Nanobody variants against an HxlR family regulator

The target is a DNA-binding HxlR family transcriptional regulator from Actinomycetes.

Target sequence: MSIAIDVVGGKWKLHLMWVLAEGPQRFGQIRRLLTGVSEKVLAENLRHLEAAGVVHREIYPEIPPRVEYSLTPRGEELSEALSALEAWGDKHRDHVLSCELSTA

Starting nanobody, numbered sequentially along the chain: QVQLQESGGGLVQPGGSLRLSCAASGFYRGINVMSWVRQAPGEGREWVSRIGLRFGRIYYADSVKGRFTIARDNVKNTLYLLMDSLKSDDTAVYYCARSLNFRVDSGSGVYWGQGTQVTVSS

Every structure here is a computed model of the complex, and every outcome is a prediction rather than a measurement.

Round 1 makes the swap R54V in CDR2, which underperforms the starting design in silico. Binder Arg54 rests against target Trp18 and forms a salt bridge with target Glu86. Valine has neither the reach nor the charge for this, which probably explains why the variant finds no reliable pose. The start remains the template, the best design so far and the basis for the next swap.

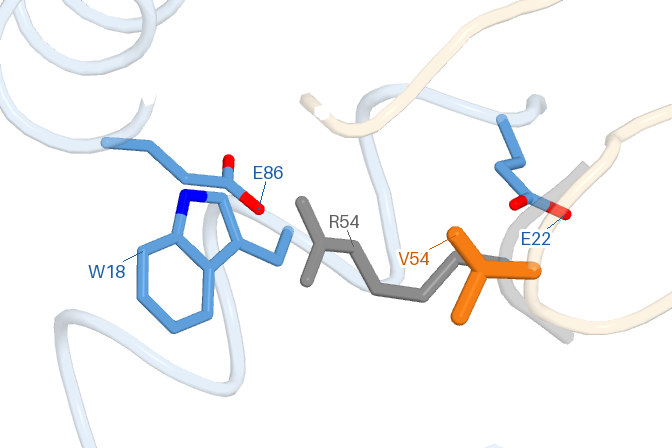
R54V beside target Trp18, Glu22 and Glu86, with the old side chain gray, the new one orange and the target blue. In every panel, a dashed line is a polar contact in that particular model; the discussion ignores those that don't recur across predictions.

Round 2, S108G in CDR3, comes out level with the template and is not kept. The serine's hydrogen bond to target Glu80 is lost, while binder Tyr59 gains contact with target Pro24. That bond appears dispensable.

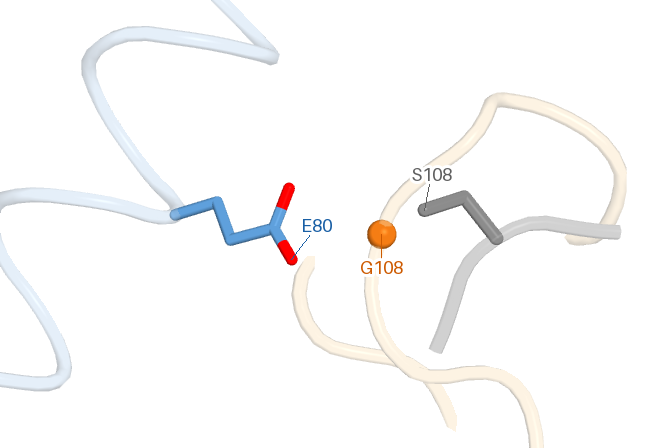
S108G next to target Glu80.

In round 3, G30H in CDR1 makes no appreciable difference. Glycine only grazes target Ser83, whereas histidine lies against target Glu86, Ala87 and Asp90 and hydrogen-bonds to the last. The added contacts bring no predicted benefit, so glycine stays.

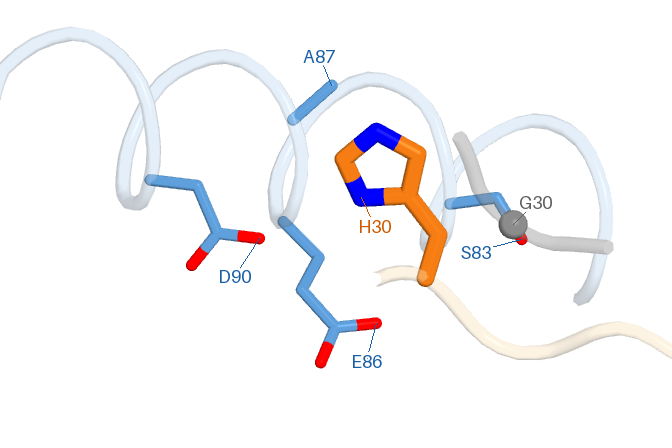
G30H with target Ser83, Glu86, Ala87 and Asp90.

Round 4 brings R57N in CDR2, which outperforms the template in silico. Arginine simply leans on target Gln25. Asparagine hydrogen-bonds to both Gln25 and Glu22, and its backbone also bonds to Glu22. Binder Tyr59 now engages target Gly23 and Pro24, and binder Leu100 meets target Ser83. A shorter polar residue may let the loop settle closer. R57N is carried forward.

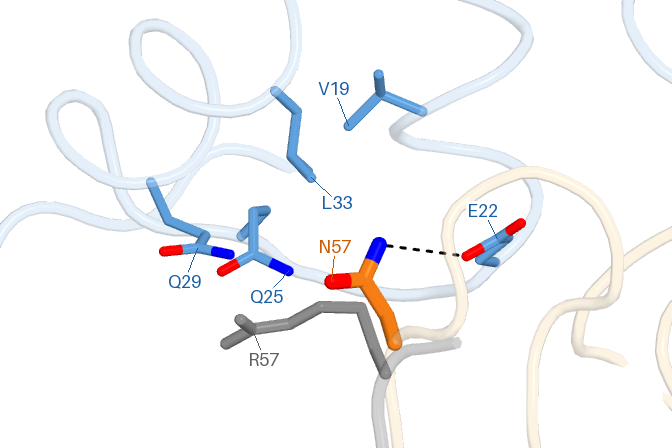
R57N among target Glu22, Gln25 and Gln29.

With G52K in round 5, the design underperforms by a wide margin in silico. Binder Gly52 in CDR2 just brushes target Glu22, and the lysine variant cannot be placed with confidence. There is probably no room for a long side chain, even one opposite in charge to Glu22.

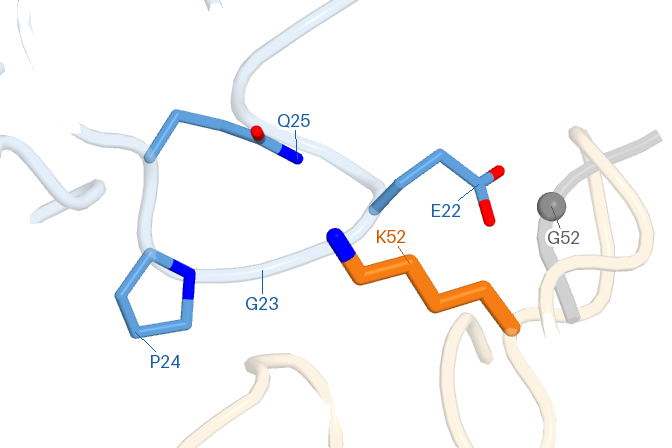
G52K near target Glu22, Gly23, Pro24 and Gln25.

Round 6 tries R50K in CDR2 and roughly ties with the template. Arginine hydrogen-bonds to the backbone of target Glu22, while lysine makes no lasting contact. Binder Asn57 and Tyr59 each lose a bond, but binder Asn101 gains one to target Ser79, perhaps compensating. Arg50 is retained.

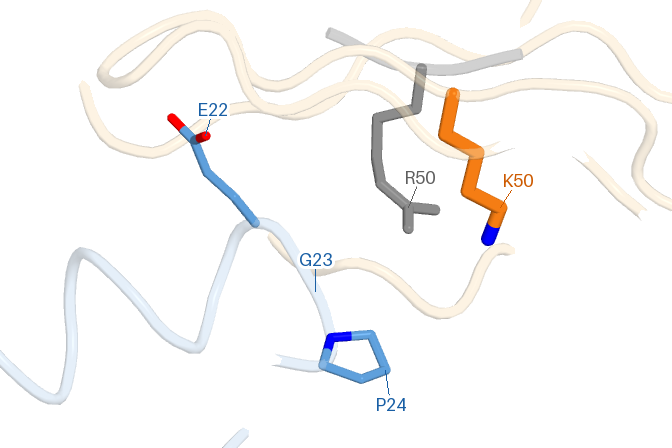
R50K beside target Glu22, Gly23 and Pro24.

In round 7, S106E in CDR3 leaves the prediction essentially unchanged and is set aside. Serine hardly reaches target Glu80, and glutamate holds no steady contact, suggesting a position at the margin of the interface.

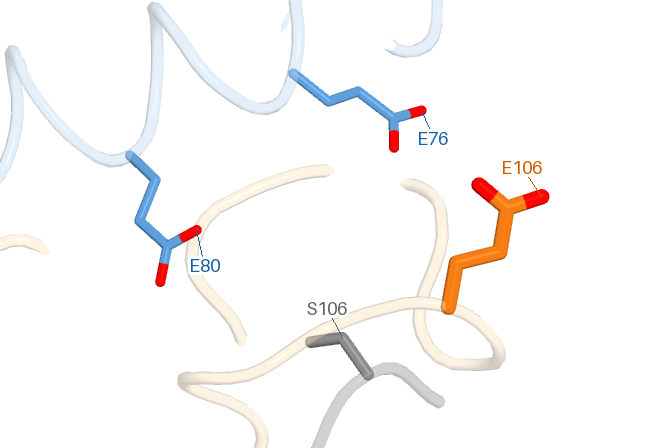
S106E with target Glu76 and Glu80.

Round 8 combines G52K+L53H, which heavily underperforms in silico. Both original CDR2 residues only skim target Glu22, and the variant has no dependable pose. G52K does similar damage alone, so it may suffice as an explanation, and the effect of histidine is unknown.

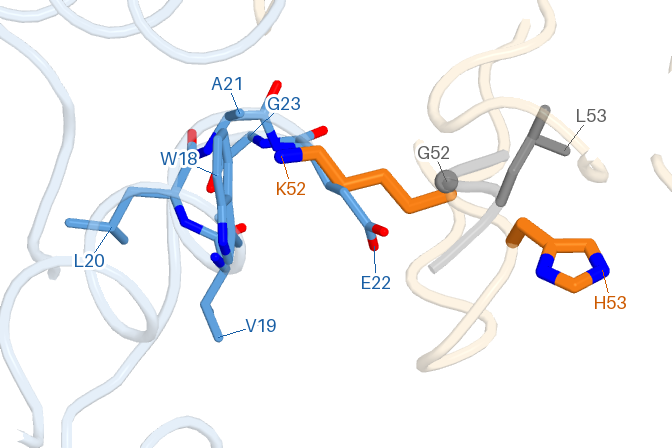
G52K+L53H laid onto the template's pose, near target Trp18 through Gly23.

F55N, in round 9, also underperforms severely in silico. Binder Phe55 in CDR2 nestles among target Trp18, Val19, Glu22 and Leu33, a largely hydrophobic patch. Small, polar asparagine presumably cannot cover that surface, and no convincing complex emerges.

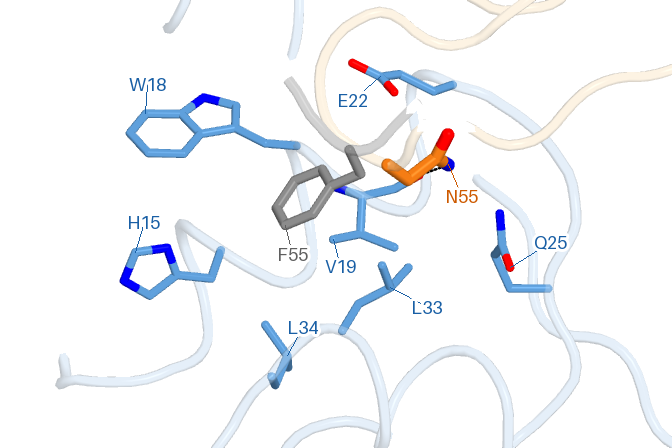
F55N among target Trp18, Val19, Glu22, Leu33 and Leu34.

Round 10 pairs I31R+N57G and falls far below the template in silico. Binder Ile31 in CDR1 touches target Trp18 and bonds through its backbone to target Glu86, while binder Asn57 bonds to target Glu22 and Gln25. The variant's placement is uncertain. A long charged residue at 31, the missing amide at 57, or both could be responsible.

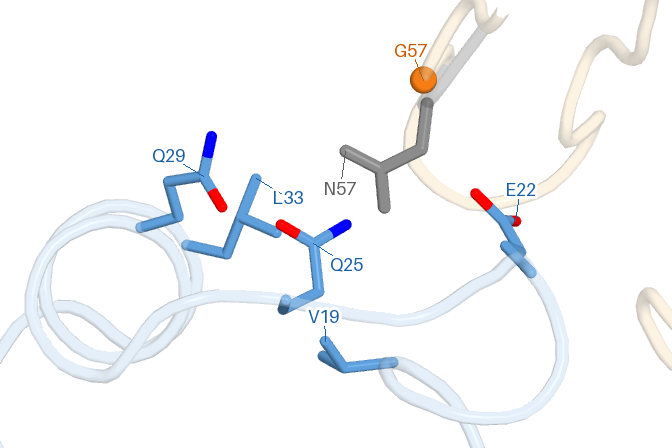
The N57G swap of the pair, with target Glu22, Gln25 and Gln29.

In round 11, F55M+Y59Q greatly underperforms in silico. It removes two CDR2 rings, Phe55 from the hydrophobic patch and Tyr59 from its packing and hydrogen bonds along target Glu22 to Gln25. No reliable pose remains. Flexible side chains may be poor substitutes for flat rings here, though neither swap is tested alone.

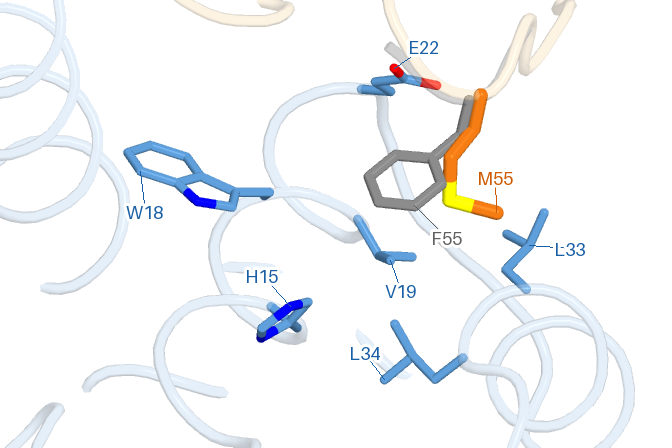
F55M laid onto the template's pose, with target Trp18, Val19, Glu22 and Leu33.

Round 12, N57T, performs on a par with the template. Threonine keeps the bonds to target Glu22 but not the one to Gln25, and binder Tyr59 loses several contacts. A small polar residue that bonds to Glu22 seems sufficient. Asn57 stays.

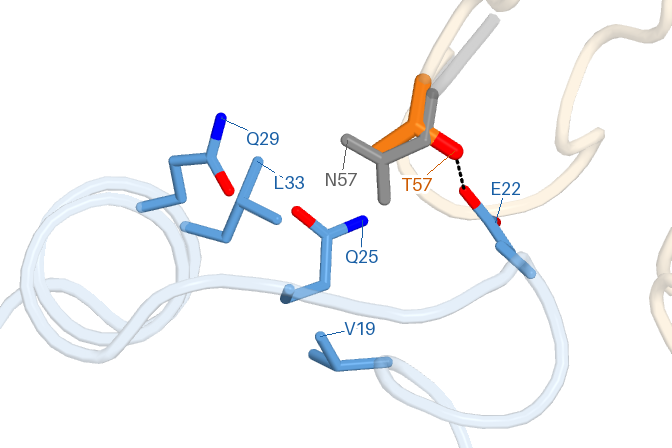
N57T near target Glu22, Gln25 and Gln29.

I31V in round 13 is about neutral and is not adopted. Valine gives up isoleucine's contacts with target Trp18 and Glu86 and forms no steady replacements, so those contacts appear to matter little.

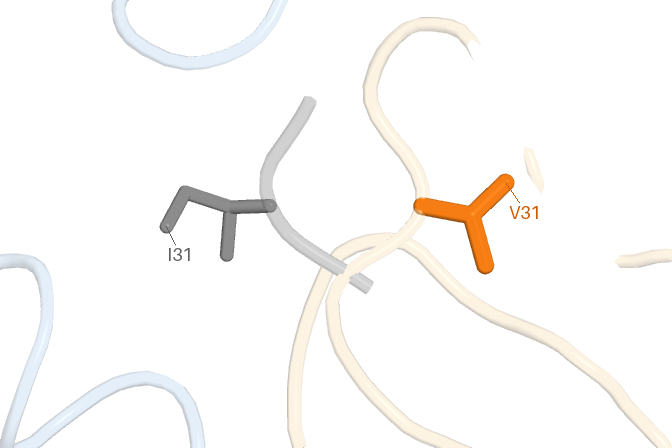
I31V with the old binder laid onto the new pose and no target residue close enough to draw.

Round 14 makes I31Y, which outperforms the template in silico and replaces it. Tyrosine sits against target Ala87 instead of Trp18. Nearby, binder Tyr28 comes to rest on target Asp90 and Lys91, and binder Arg29 forms a backbone-to-backbone hydrogen bond with Ala87. The gain may come from the ring helping more of CDR1 lie along this target helix.

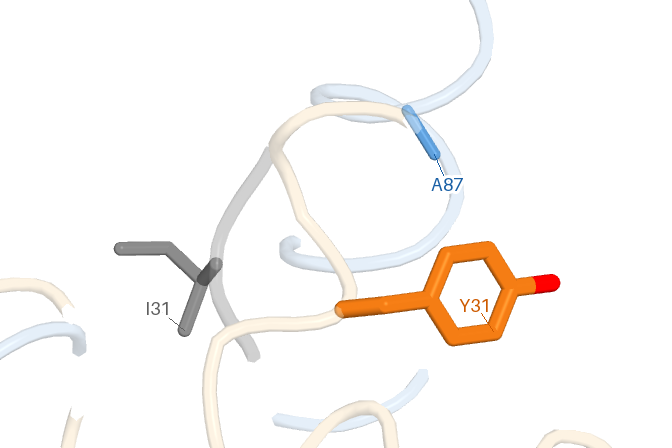
I31Y beside target Ala87, with the old binder laid onto the new pose.

In round 15, F102W+G107I in CDR3 underperforms sharply in silico. Tryptophan keeps phenylalanine's backbone bond to target Ala21, but leaves target Glu76 and touches Glu22 and Pro24. Binder position 107 has no steady contact before or after. The recently gained contacts of binder Tyr28 and Arg29 vanish, hinting that bulk from one or both swaps shifts the whole nanobody.

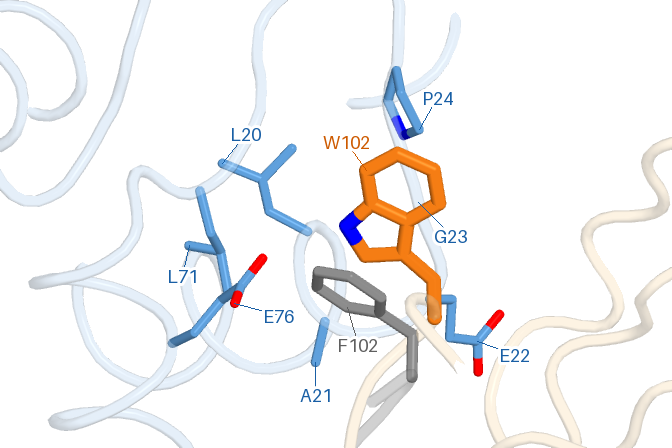
The F102W swap of the pair, with target Ala21, Glu22, Pro24 and Glu76.

Round 16 makes F102Y+G107D, and this pair outperforms the template in silico. Tyrosine preserves the backbone bond to target Ala21, adds packing against target Glu22 and Leu71, and hydrogen-bonds to target Glu76. Binder Asp107 makes no lasting contact. The new hydroxyl is a plausible cause, but the two swaps are not separated, and both are kept.

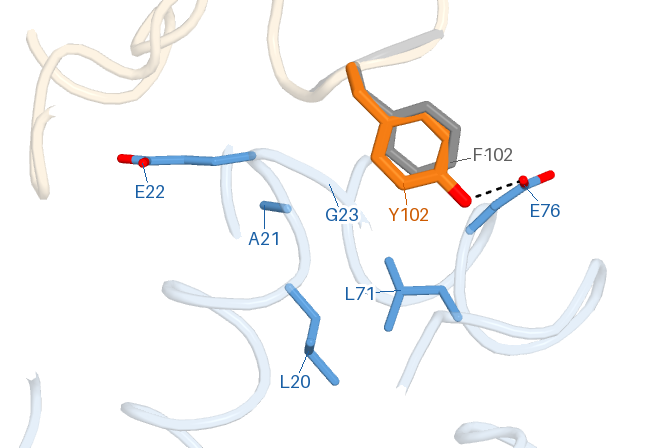
The F102Y swap of the pair, with target Ala21, Glu22, Leu71 and Glu76.

The best design overall is I31Y+R57N+F102Y+G107D, which far outperforms the start in silico and has a confidently modelled interface.

Final sequence: QVQLQESGGGLVQPGGSLRLSCAASGFYRGYNVMSWVRQAPGEGREWVSRIGLRFGNIYYADSVKGRFTIARDNVKNTLYLLMDSLKSDDTAVYYCARSLNYRVDSDSGVYWGQGTQVTVSS

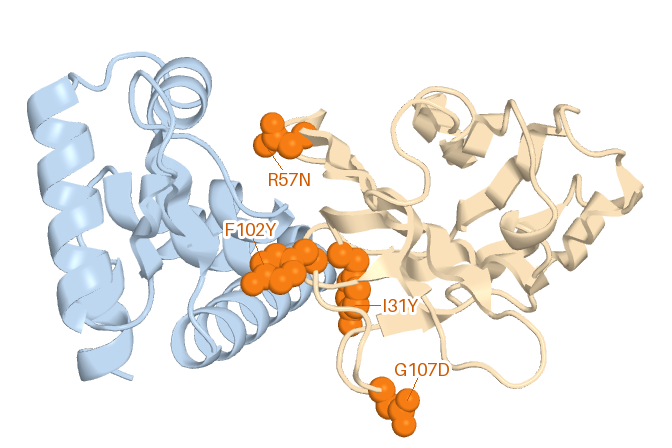
The whole final complex, target pale blue and binder pale orange, with side chains that differ from the start as orange spheres.

The predictions favor a binder whose CDR2 surrounds target Glu22. That means Phe55 on the hydrophobic patch of target Trp18, Val19 and Leu33, Arg54 reaching target Trp18 and Glu86, and a small hydrogen-bonding residue, asparagine or threonine, at 57. Binder Tyr59 lines the adjoining target loop. In CDR1 they favor tyrosine at 31, with binder Tyr28 and Arg29 against the target helix around Ala87 and Asp90. In CDR3 they favor Tyr102, tested only alongside Asp107, spanning target Ala21 and Glu76, while binder Arg103 forms a salt bridge with Glu76.

They disfavor lysine in place of binder Gly52, valine at 54 and asparagine at 55, as well as the pairs I31R+N57G, F55M+Y59Q and F102W+G107I. The swaps tried at binder positions 30, 50, 106 and 108 make little predicted difference.